# Designing a nanobody against ribosomal protein eL20

This site on the archaeal large ribosomal subunit protein eL20 poses a mixed chemical problem. Aromatic and aliphatic side chains lie among acidic and basic ones, so a binder must cover nonpolar surface while leaving polar groups with partners or access to water.

Target sequence: MKAFEVSGQFIESHRKWQPFALEVAAADESAAKEKTLALMGSRHKVKRKNIQIVVVKSLRVEEVTDHAVRHMLEAKK

Starting nanobody (VHH): QVQLVESGGGLVQAGGSLRLSCAASGFTFEIWFDAWYRQAPGKEREWVALISGSGSTTKYADSVKGRFTISRDNAKNTVYLQMNSLKPEDTAVYYCYVYGTSHYWGQGTQVTVSA

Predicted complex (target, then binder):
Amino acid sequence: MKAFEVSGQFIESHRKWQPFALEVAAADESAAKEKTLALMGSRHKVKRKNIQIVVVKSLRVEEVTDHAVRHMLEAKK
Amino acid sequence: QVQLVESGGGLVQAGGSLRLSCAASGFTFEIWFDAWYRQAPGKEREWVALISGSGSTTKYADSVKGRFTISRDNAKNTVYLQMNSLKPEDTAVYYCYVYGTSHYWGQGTQVTVSA
Repeated sequence: MKAFEVSGQFIESHRKWQPFALEVAAADESAAKEKTLALMGSRHKVKRKNIQIVVVKSLRVEEVTDHAVRHMLEAKK
Repeated sequence: QVQLVESGGGLVQAGGSLRLSCAASGFTFEIWFDAWYRQAPGKEREWVALISGSGSTTKYADSVKGRFTISRDNAKNTVYLQMNSLKPEDTAVYYCYVYGTSHYWGQGTQVTVSA
């Protein structure tokens, strides 16, 4: 389980692309992209066609600020 | 109770500076990023700047790059927008935006830049 920062752009009610950034815990970069799409969809009802991922960056554990992500990393041995 | 309190707006002459603040309280969910948006009369609301939860990633609209700086103080749950070299076209209501496991808009603060 590794930490990633995923950023890019999405369409909301304004009809213009808006930037986003979030942290995710995932096994690899591909899984991090899928988790990001799922979170945007489940939490904000943003459809996948309205999300463009631009950057996926590996994070060291000390760089992680999202409490849920940190908890997932700390739970693994 | 979730609150976003914006402050720092006002009237300033072109070339001047203002610092906007957005203090957040009452959140029980994770914040993924904060942003500033603005809306001038008769125009659609447009994105201005973004800062990640850690503060390590910042992004700016092209129209404000080099003049505006977004920052955060996580000990105070506050996001700032330092606006320098202001122009009349920066006149708008500026909104704080919090996005994470949920999302919230501030009520807005008026910025007016006179020639």

All structures and binding changes here are computational predictions, not observations. Residues are numbered sequentially along each chain, without an antibody numbering scheme.

The nanobody meets the target with its three binding loops, CDR1 to CDR3, and part of its framework. Each variant is made from the current lead, the best design so far, and compared with it.

## K59->M and Y99->N

Problem: What follows from removing a CDR2 charge and a CDR3 ring?

Solution: The variant ranks worse. Binder Y99 rests against target F10, M40 and H44, whereas asparagine offers only a hydrogen bond to H44. Binder W32 and G100 also lose their interactions with that histidine, and T101 its packing against target R43. Position 59 is peripheral before and after, making the missing ring the likelier cause.

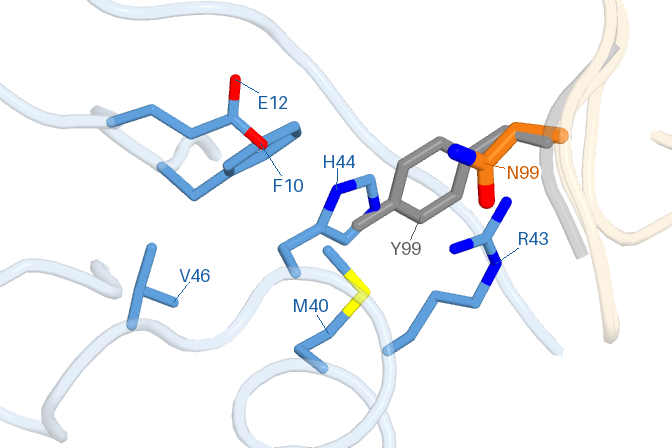
Y99->N near target F10, M40 and H44, with the old side chain gray, the new one orange and target residues blue. These views use one predicted model apiece and draw its polar contacts as dashes; a bond that most other predictions lack is treated as absent in the text.

## Y99->G and G100->F

Problem: Can an aromatic ring sit one position further along CDR3?

Solution: The pair is predicted to impair binding severely, and no reliable bound structure emerges. Glycine cannot supply the tyrosine's packing, while phenylalanine may disturb the backbone shape through which binder G100 hydrogen-bonds to target H44.

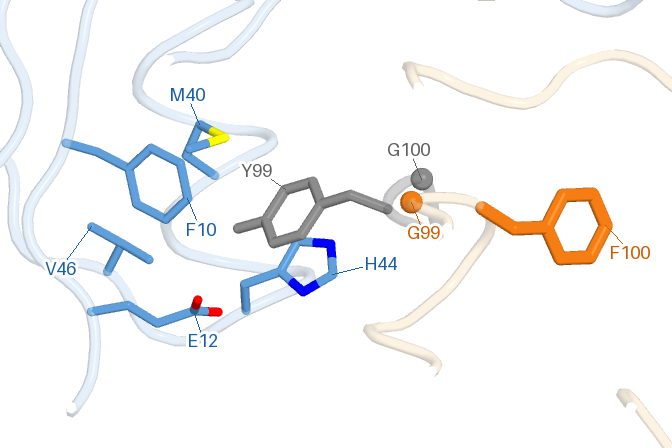
Y99->G and G100->F, overlaid on the lead's pose near target F10, M40 and H44.

## G53->S and Y97->L

Problem: What happens when CDR2 gains a hydroxyl and a CDR3 tyrosine becomes leucine?

Solution: The variant is predicted to improve binding and becomes the current lead, with both mutations carried forward. Binder G53 only grazes target T65, but serine hydrogen-bonds to it. Position 97 gives up a marginal contact with target E12. The new bond plausibly explains the gain, although neither mutation is tested alone.

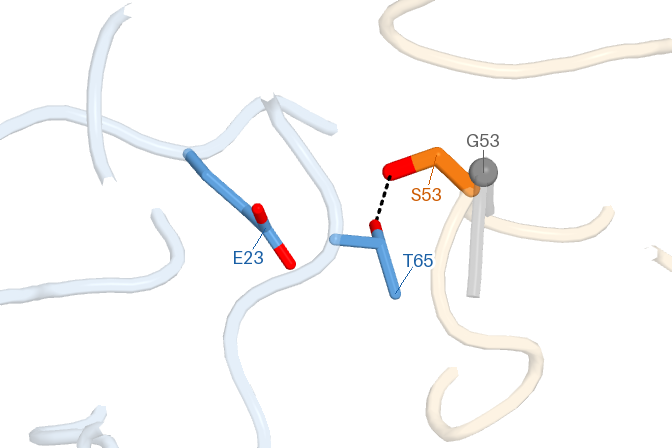
G53->S beside target E23 and T65.

## S52->T and T57->Y

Problem: How do larger hydroxyl-bearing residues fare in CDR2?

Solution: They rank far worse. Binder S52 and T57 both hydrogen-bond to target E5 in the lead. The variant cannot be placed with confidence, but an added methyl and a long aromatic side chain may misalign the hydroxyls with this carboxylate.

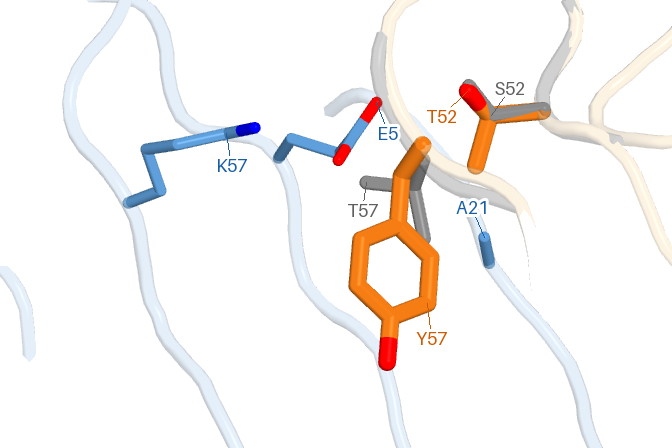
S52->T and T57->Y, overlaid on the lead's pose near target E5, A21 and K57.

## E30->L and W32->Y

Problem: What comes of removing an acid and shrinking a ring in CDR1?

Solution: The combination is computed to be highly unfavorable, with an uncertain binding geometry. Binder W32 lies against target L22, L39, M40, R43 and H44, a patch that tyrosine may cover incompletely. Leucine removes possible repulsion from target D66, but cannot reproduce the glutamate's hydrogen bonds to target H67.

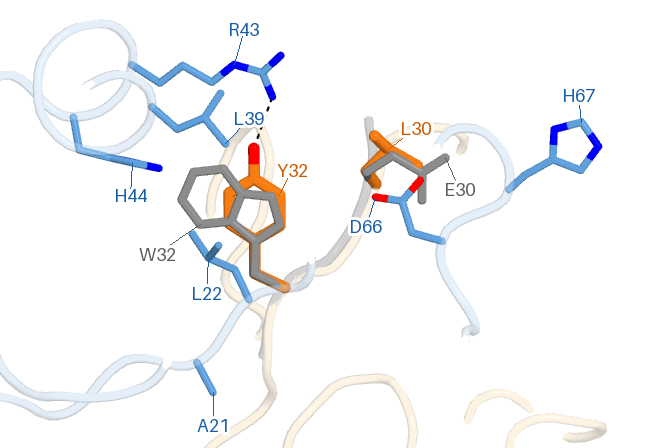
E30->L and W32->Y with target L22, L39, R43, H44, D66 and H67.

## S54->R and T101->A

Problem: How does a CDR2 arginine combine with a smaller CDR3 residue?

Solution: The pair is predicted to diminish binding. Unlike the loosely engaged serine, binder R54 forms a salt bridge with target E5 and leans on T65. However, it approaches the positive target K57, and binder S52 loses its bond to E5, costs that may outweigh the bridge. Alanine keeps the threonine's contact with target R43.

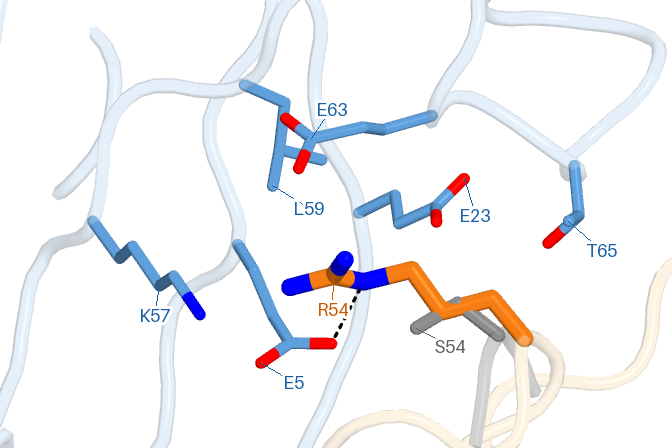
S54->R among target E5, K57 and T65.

## F33->Y and Y99->Q

Problem: What if one aromatic residue gains a hydroxyl and another becomes an amide?

Solution: The variant ranks far worse and has no dependable placement. In CDR1, binder F33 covers target F20 and A21, where an added hydroxyl might lack a partner. Glutamine could mimic binder Y99's hydrogen bond to target H44, but probably not its broad packing.

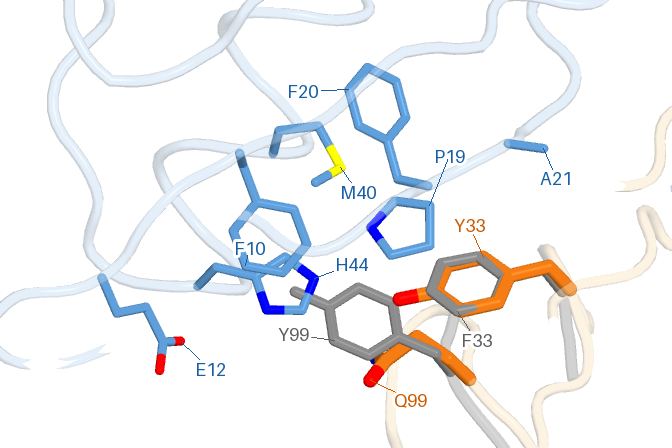
F33->Y and Y99->Q with target F10, F20, A21, M40 and H44.

## F33->L and S52->P

Problem: What do leucine in CDR1 and proline in CDR2 do together?

Solution: They are predicted to diminish binding sharply, leaving the new contacts unclear. Leucine lacks the flat face that binder F33 presents to target F20. Proline removes the hydroxyl that bonds to target E5 and may also distort the loop.

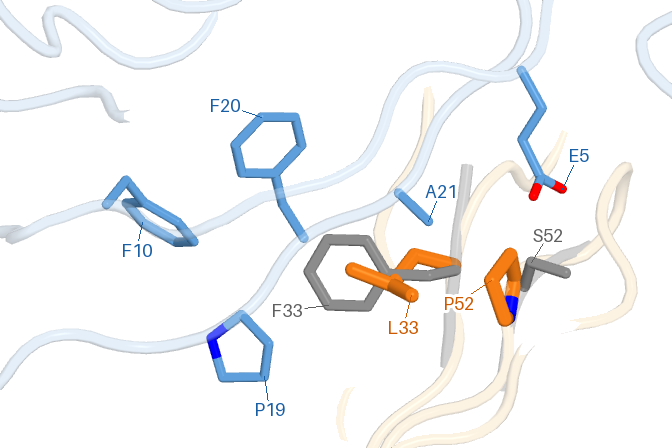
F33->L and S52->P, overlaid on the lead's pose near target E5, F20 and A21.

## E30->D and W32->G

Problem: How does CDR1 respond to a shorter acid and a glycine?

Solution: The change is computed to be strongly unfavorable, and no convincing complex results. Aspartate keeps the negative charge with less reach toward target H67. Glycine removes the entire indole that covers target L22, L39 and M40, probably the greater loss.

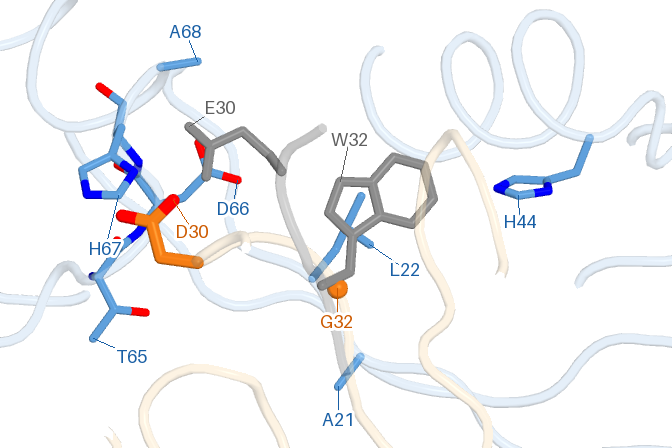
E30->D and W32->G, overlaid on the lead's pose near target L22, H44, D66 and H67.

## S56->R and H103->Q

Problem: What is the effect of arginine at this CDR2 position, paired with glutamine in CDR3?

Solution: The pair is predicted to boost binding, and both mutations pass into the current lead. Binder S56 hydrogen-bonds to target E5. Arginine instead forms a salt bridge with target E23, lies against E63 and bonds to its backbone, despite the like charge of target K57 nearby.

Binder Q103 retains the histidine's packing against target H44 and adds hydrogen bonds to E12 and H44. Elsewhere, binder S54 settles against target T65, while binder Y99 loses its bond to H44. Both new side chains find polar partners, so either or both may drive the gain.

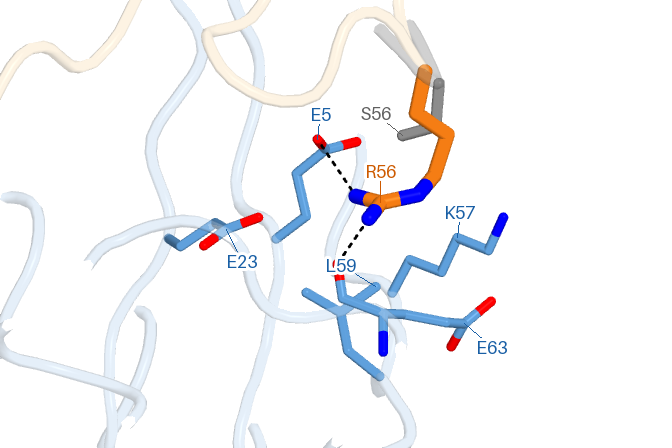
S56->R among target E5, E23, K57 and E63.

## W32->N and T57->H

Problem: How do an amide in CDR1 and an imidazole in CDR2 compare with the lead?

Solution: They rank far worse, without a trustworthy bound arrangement. Asparagine seems too small and polar for the tryptophan's patch around target L39 and M40. Histidine can donate a hydrogen bond, but may not meet target E5 as threonine does.

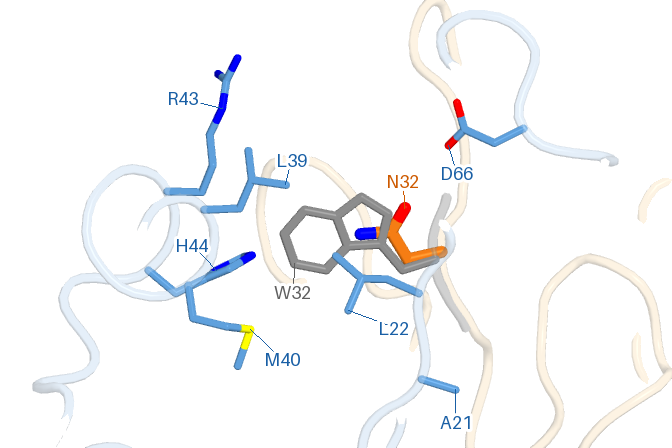
W32->N, overlaid on the lead's pose near target L22, L39, M40, R43 and H44.

## S54->N and T57->S

Problem: What results from two conservative polar swaps in CDR2?

Solution: They are predicted to impair binding greatly, and the variant's orientation is uncertain. In the lead, binder S54 touches target T65 and binder T57 bonds to target E5. Serine retains a hydroxyl, so these contacts do not readily explain so large a drop.

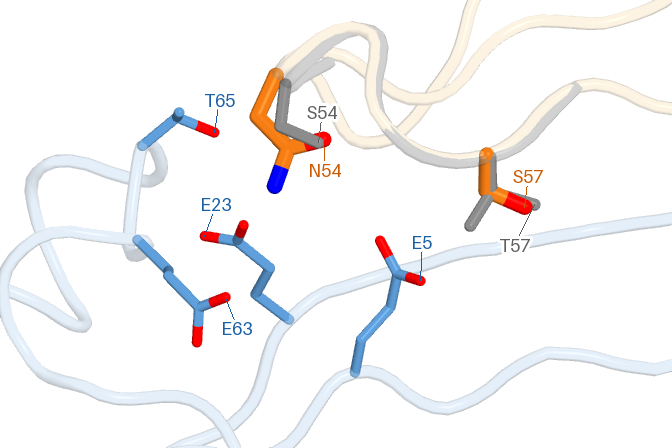
S54->N and T57->S, overlaid on the lead's pose near target E5 and T65.

## I31->L and T101->M

Problem: What happens when beta-branched residues in CDR1 and CDR3 are replaced?

Solution: The variant is computed to be unfavorable. Binder T101 sits against target R43, whereas methionine only brushes R43 and H44. Position 31 stays marginal to target D66, and binder E30 is no longer close to that acid. Looser packing at position 101 may account for the result.

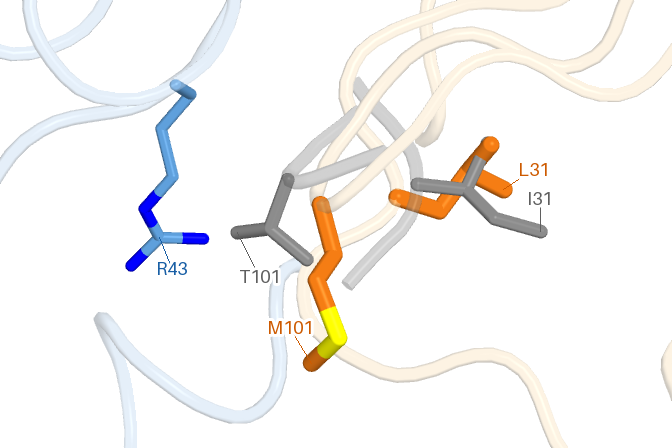
I31->L and T101->M, shown with target R43.

## R56->S and T101->I

Problem: What if position 56 returns to serine while position 101 becomes isoleucine?

Solution: The variant ranks far worse. Serine only skims target E5 and K57, giving up the arginine's interactions with E23 and E63. Isoleucine still meets target R43, but binder S54 and Y99 lose their packing against target T65 and M40, respectively. This fits a valuable role for arginine, though isoleucine may share responsibility.

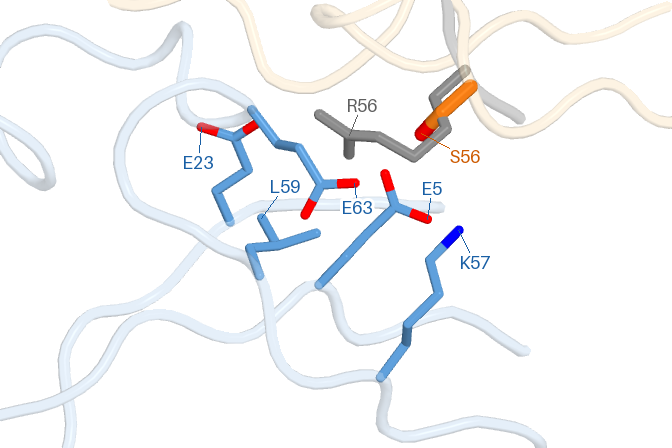
R56->S among target E5, E23, K57 and E63.

## L50->W and G100->A

Problem: How does the interface respond to added bulk in CDR2 and CDR3?

Solution: The pair is predicted to diminish binding substantially, with no clear docking geometry. Binder L50 already fits against target P19 and F20, where tryptophan may be crowded. Alanine restricts the backbone more than glycine and could disrupt its bond to target H44.

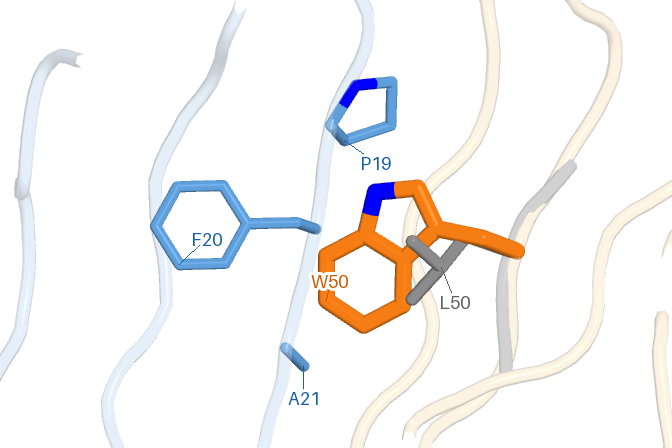
L50->W, overlaid on the lead's pose near target P19, F20 and A21.

## R56->Q and T57->L

Problem: What does a less polar CDR2 bring?

Solution: It is computed to be very unfavorable, and its contacts cannot be assigned reliably. Glutamine cannot form the arginine's salt bridge with target E23, and leucine has no hydroxyl for target E5. The loop probably matches this acidic surface less well.

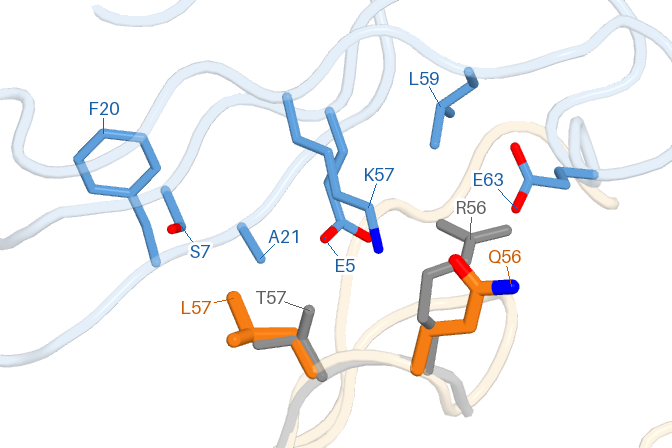
R56->Q and T57->L, overlaid on the lead's pose near target E5, K57 and E63.

## F33->T and Y99->S

Problem: How do small hydroxyl-bearing residues perform in place of two rings?

Solution: They rank far worse, with no well-defined complex. Threonine offers little surface for target F20 and A21. Serine is probably too short to cover target F10, M40 and H44 or to reach E12, which binder Y99 hydrogen-bonds in the current lead.

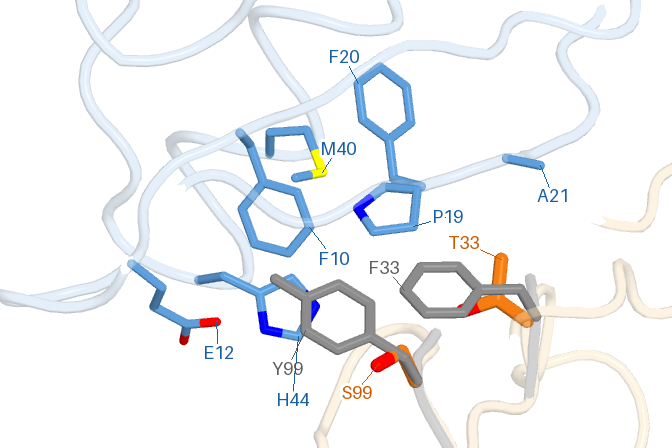
F33->T and Y99->S, overlaid on the lead's pose near target F10, E12, F20 and M40.

## R56->H and Y99->L

Problem: What follows from histidine in CDR2 and leucine in CDR3?

Solution: The combination is predicted to impair binding markedly, and its placement is unresolved. Histidine is shorter than arginine and usually neutral, so it likely pairs less well with target E23. Leucine remains hydrophobic but lacks the tyrosine's ring and its hydroxyl for target E12.

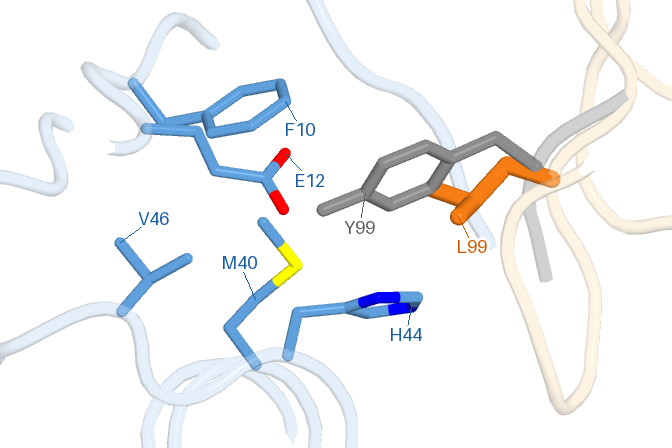
Y99->L, overlaid on the lead's pose near target F10, E12, M40 and H44.

## L50->P and T57->L

Problem: How does CDR2 fare with proline at one position and leucine at another?

Solution: The variant ranks far worse and yields no reliable binding mode. Proline may alter the backbone and reduce packing against target P19 and F20, while leucine removes the hydroxyl that serves target E5.

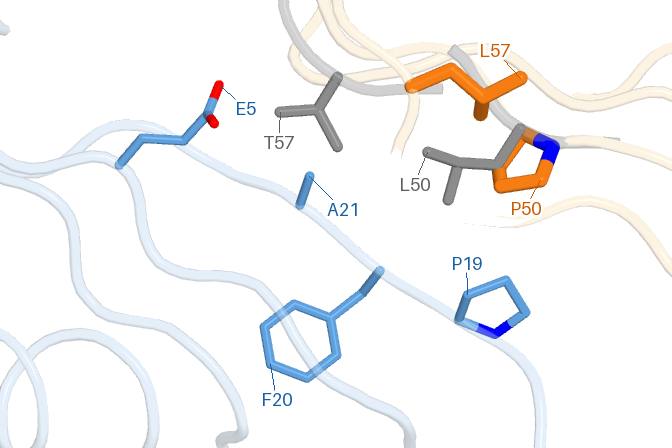
L50->P and T57->L, overlaid on the lead's pose near target E5, P19 and F20.

## The final design: G53->S, S56->R, Y97->L and H103->Q

The best design carries these four mutations and ranks far better than the starting nanobody. Its interface is predicted with moderate confidence.

Final sequence: QVQLVESGGGLVQAGGSLRLSCAASGFTFEIWFDAWYRQAPGKEREWVALISSSGRTTKYADSVKGRFTISRDNAKNTVYLQMNSLKPEDTAVYYCLVYGTSQYWGQGTQVTVSA

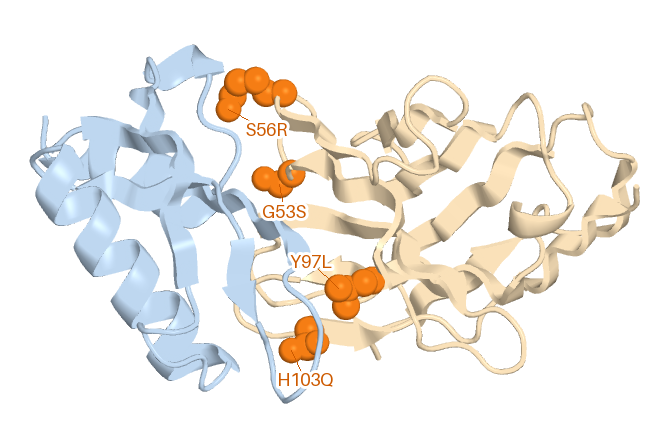
The final complex, with the target pale blue, the binder pale orange and the side chains that differ from the start as orange spheres.

## What this target wants from a binder

The predictions favor a largely aromatic core: binder W32 against target L22, L39, M40, R43 and H44, binder F33 against target F20 and A21, and binder Y99 against target F10, M40 and H44. Binder L50 and framework W47 cover target P19, while framework Y37 bonds to target Q18.

Around this core, they favor well-placed hydrogen-bond donors. In CDR2, the hydroxyls of S53 and T57 meet target T65 and E5, and the long, positive R56 reaches target E23 and E63. In CDR3, the G100 backbone bonds to target H44, compact T101 rests on target R43, and the Q103 amide engages target E12 and H44.

The predictions argue against shrinking the core aromatics, replacing binder G100 or T57, or putting proline at binder position 50 or 52. A new salt bridge is no guarantee either, as the variant with arginine at position 54 shows. Because every variant changes two residues, these preferences for individual positions remain inferences.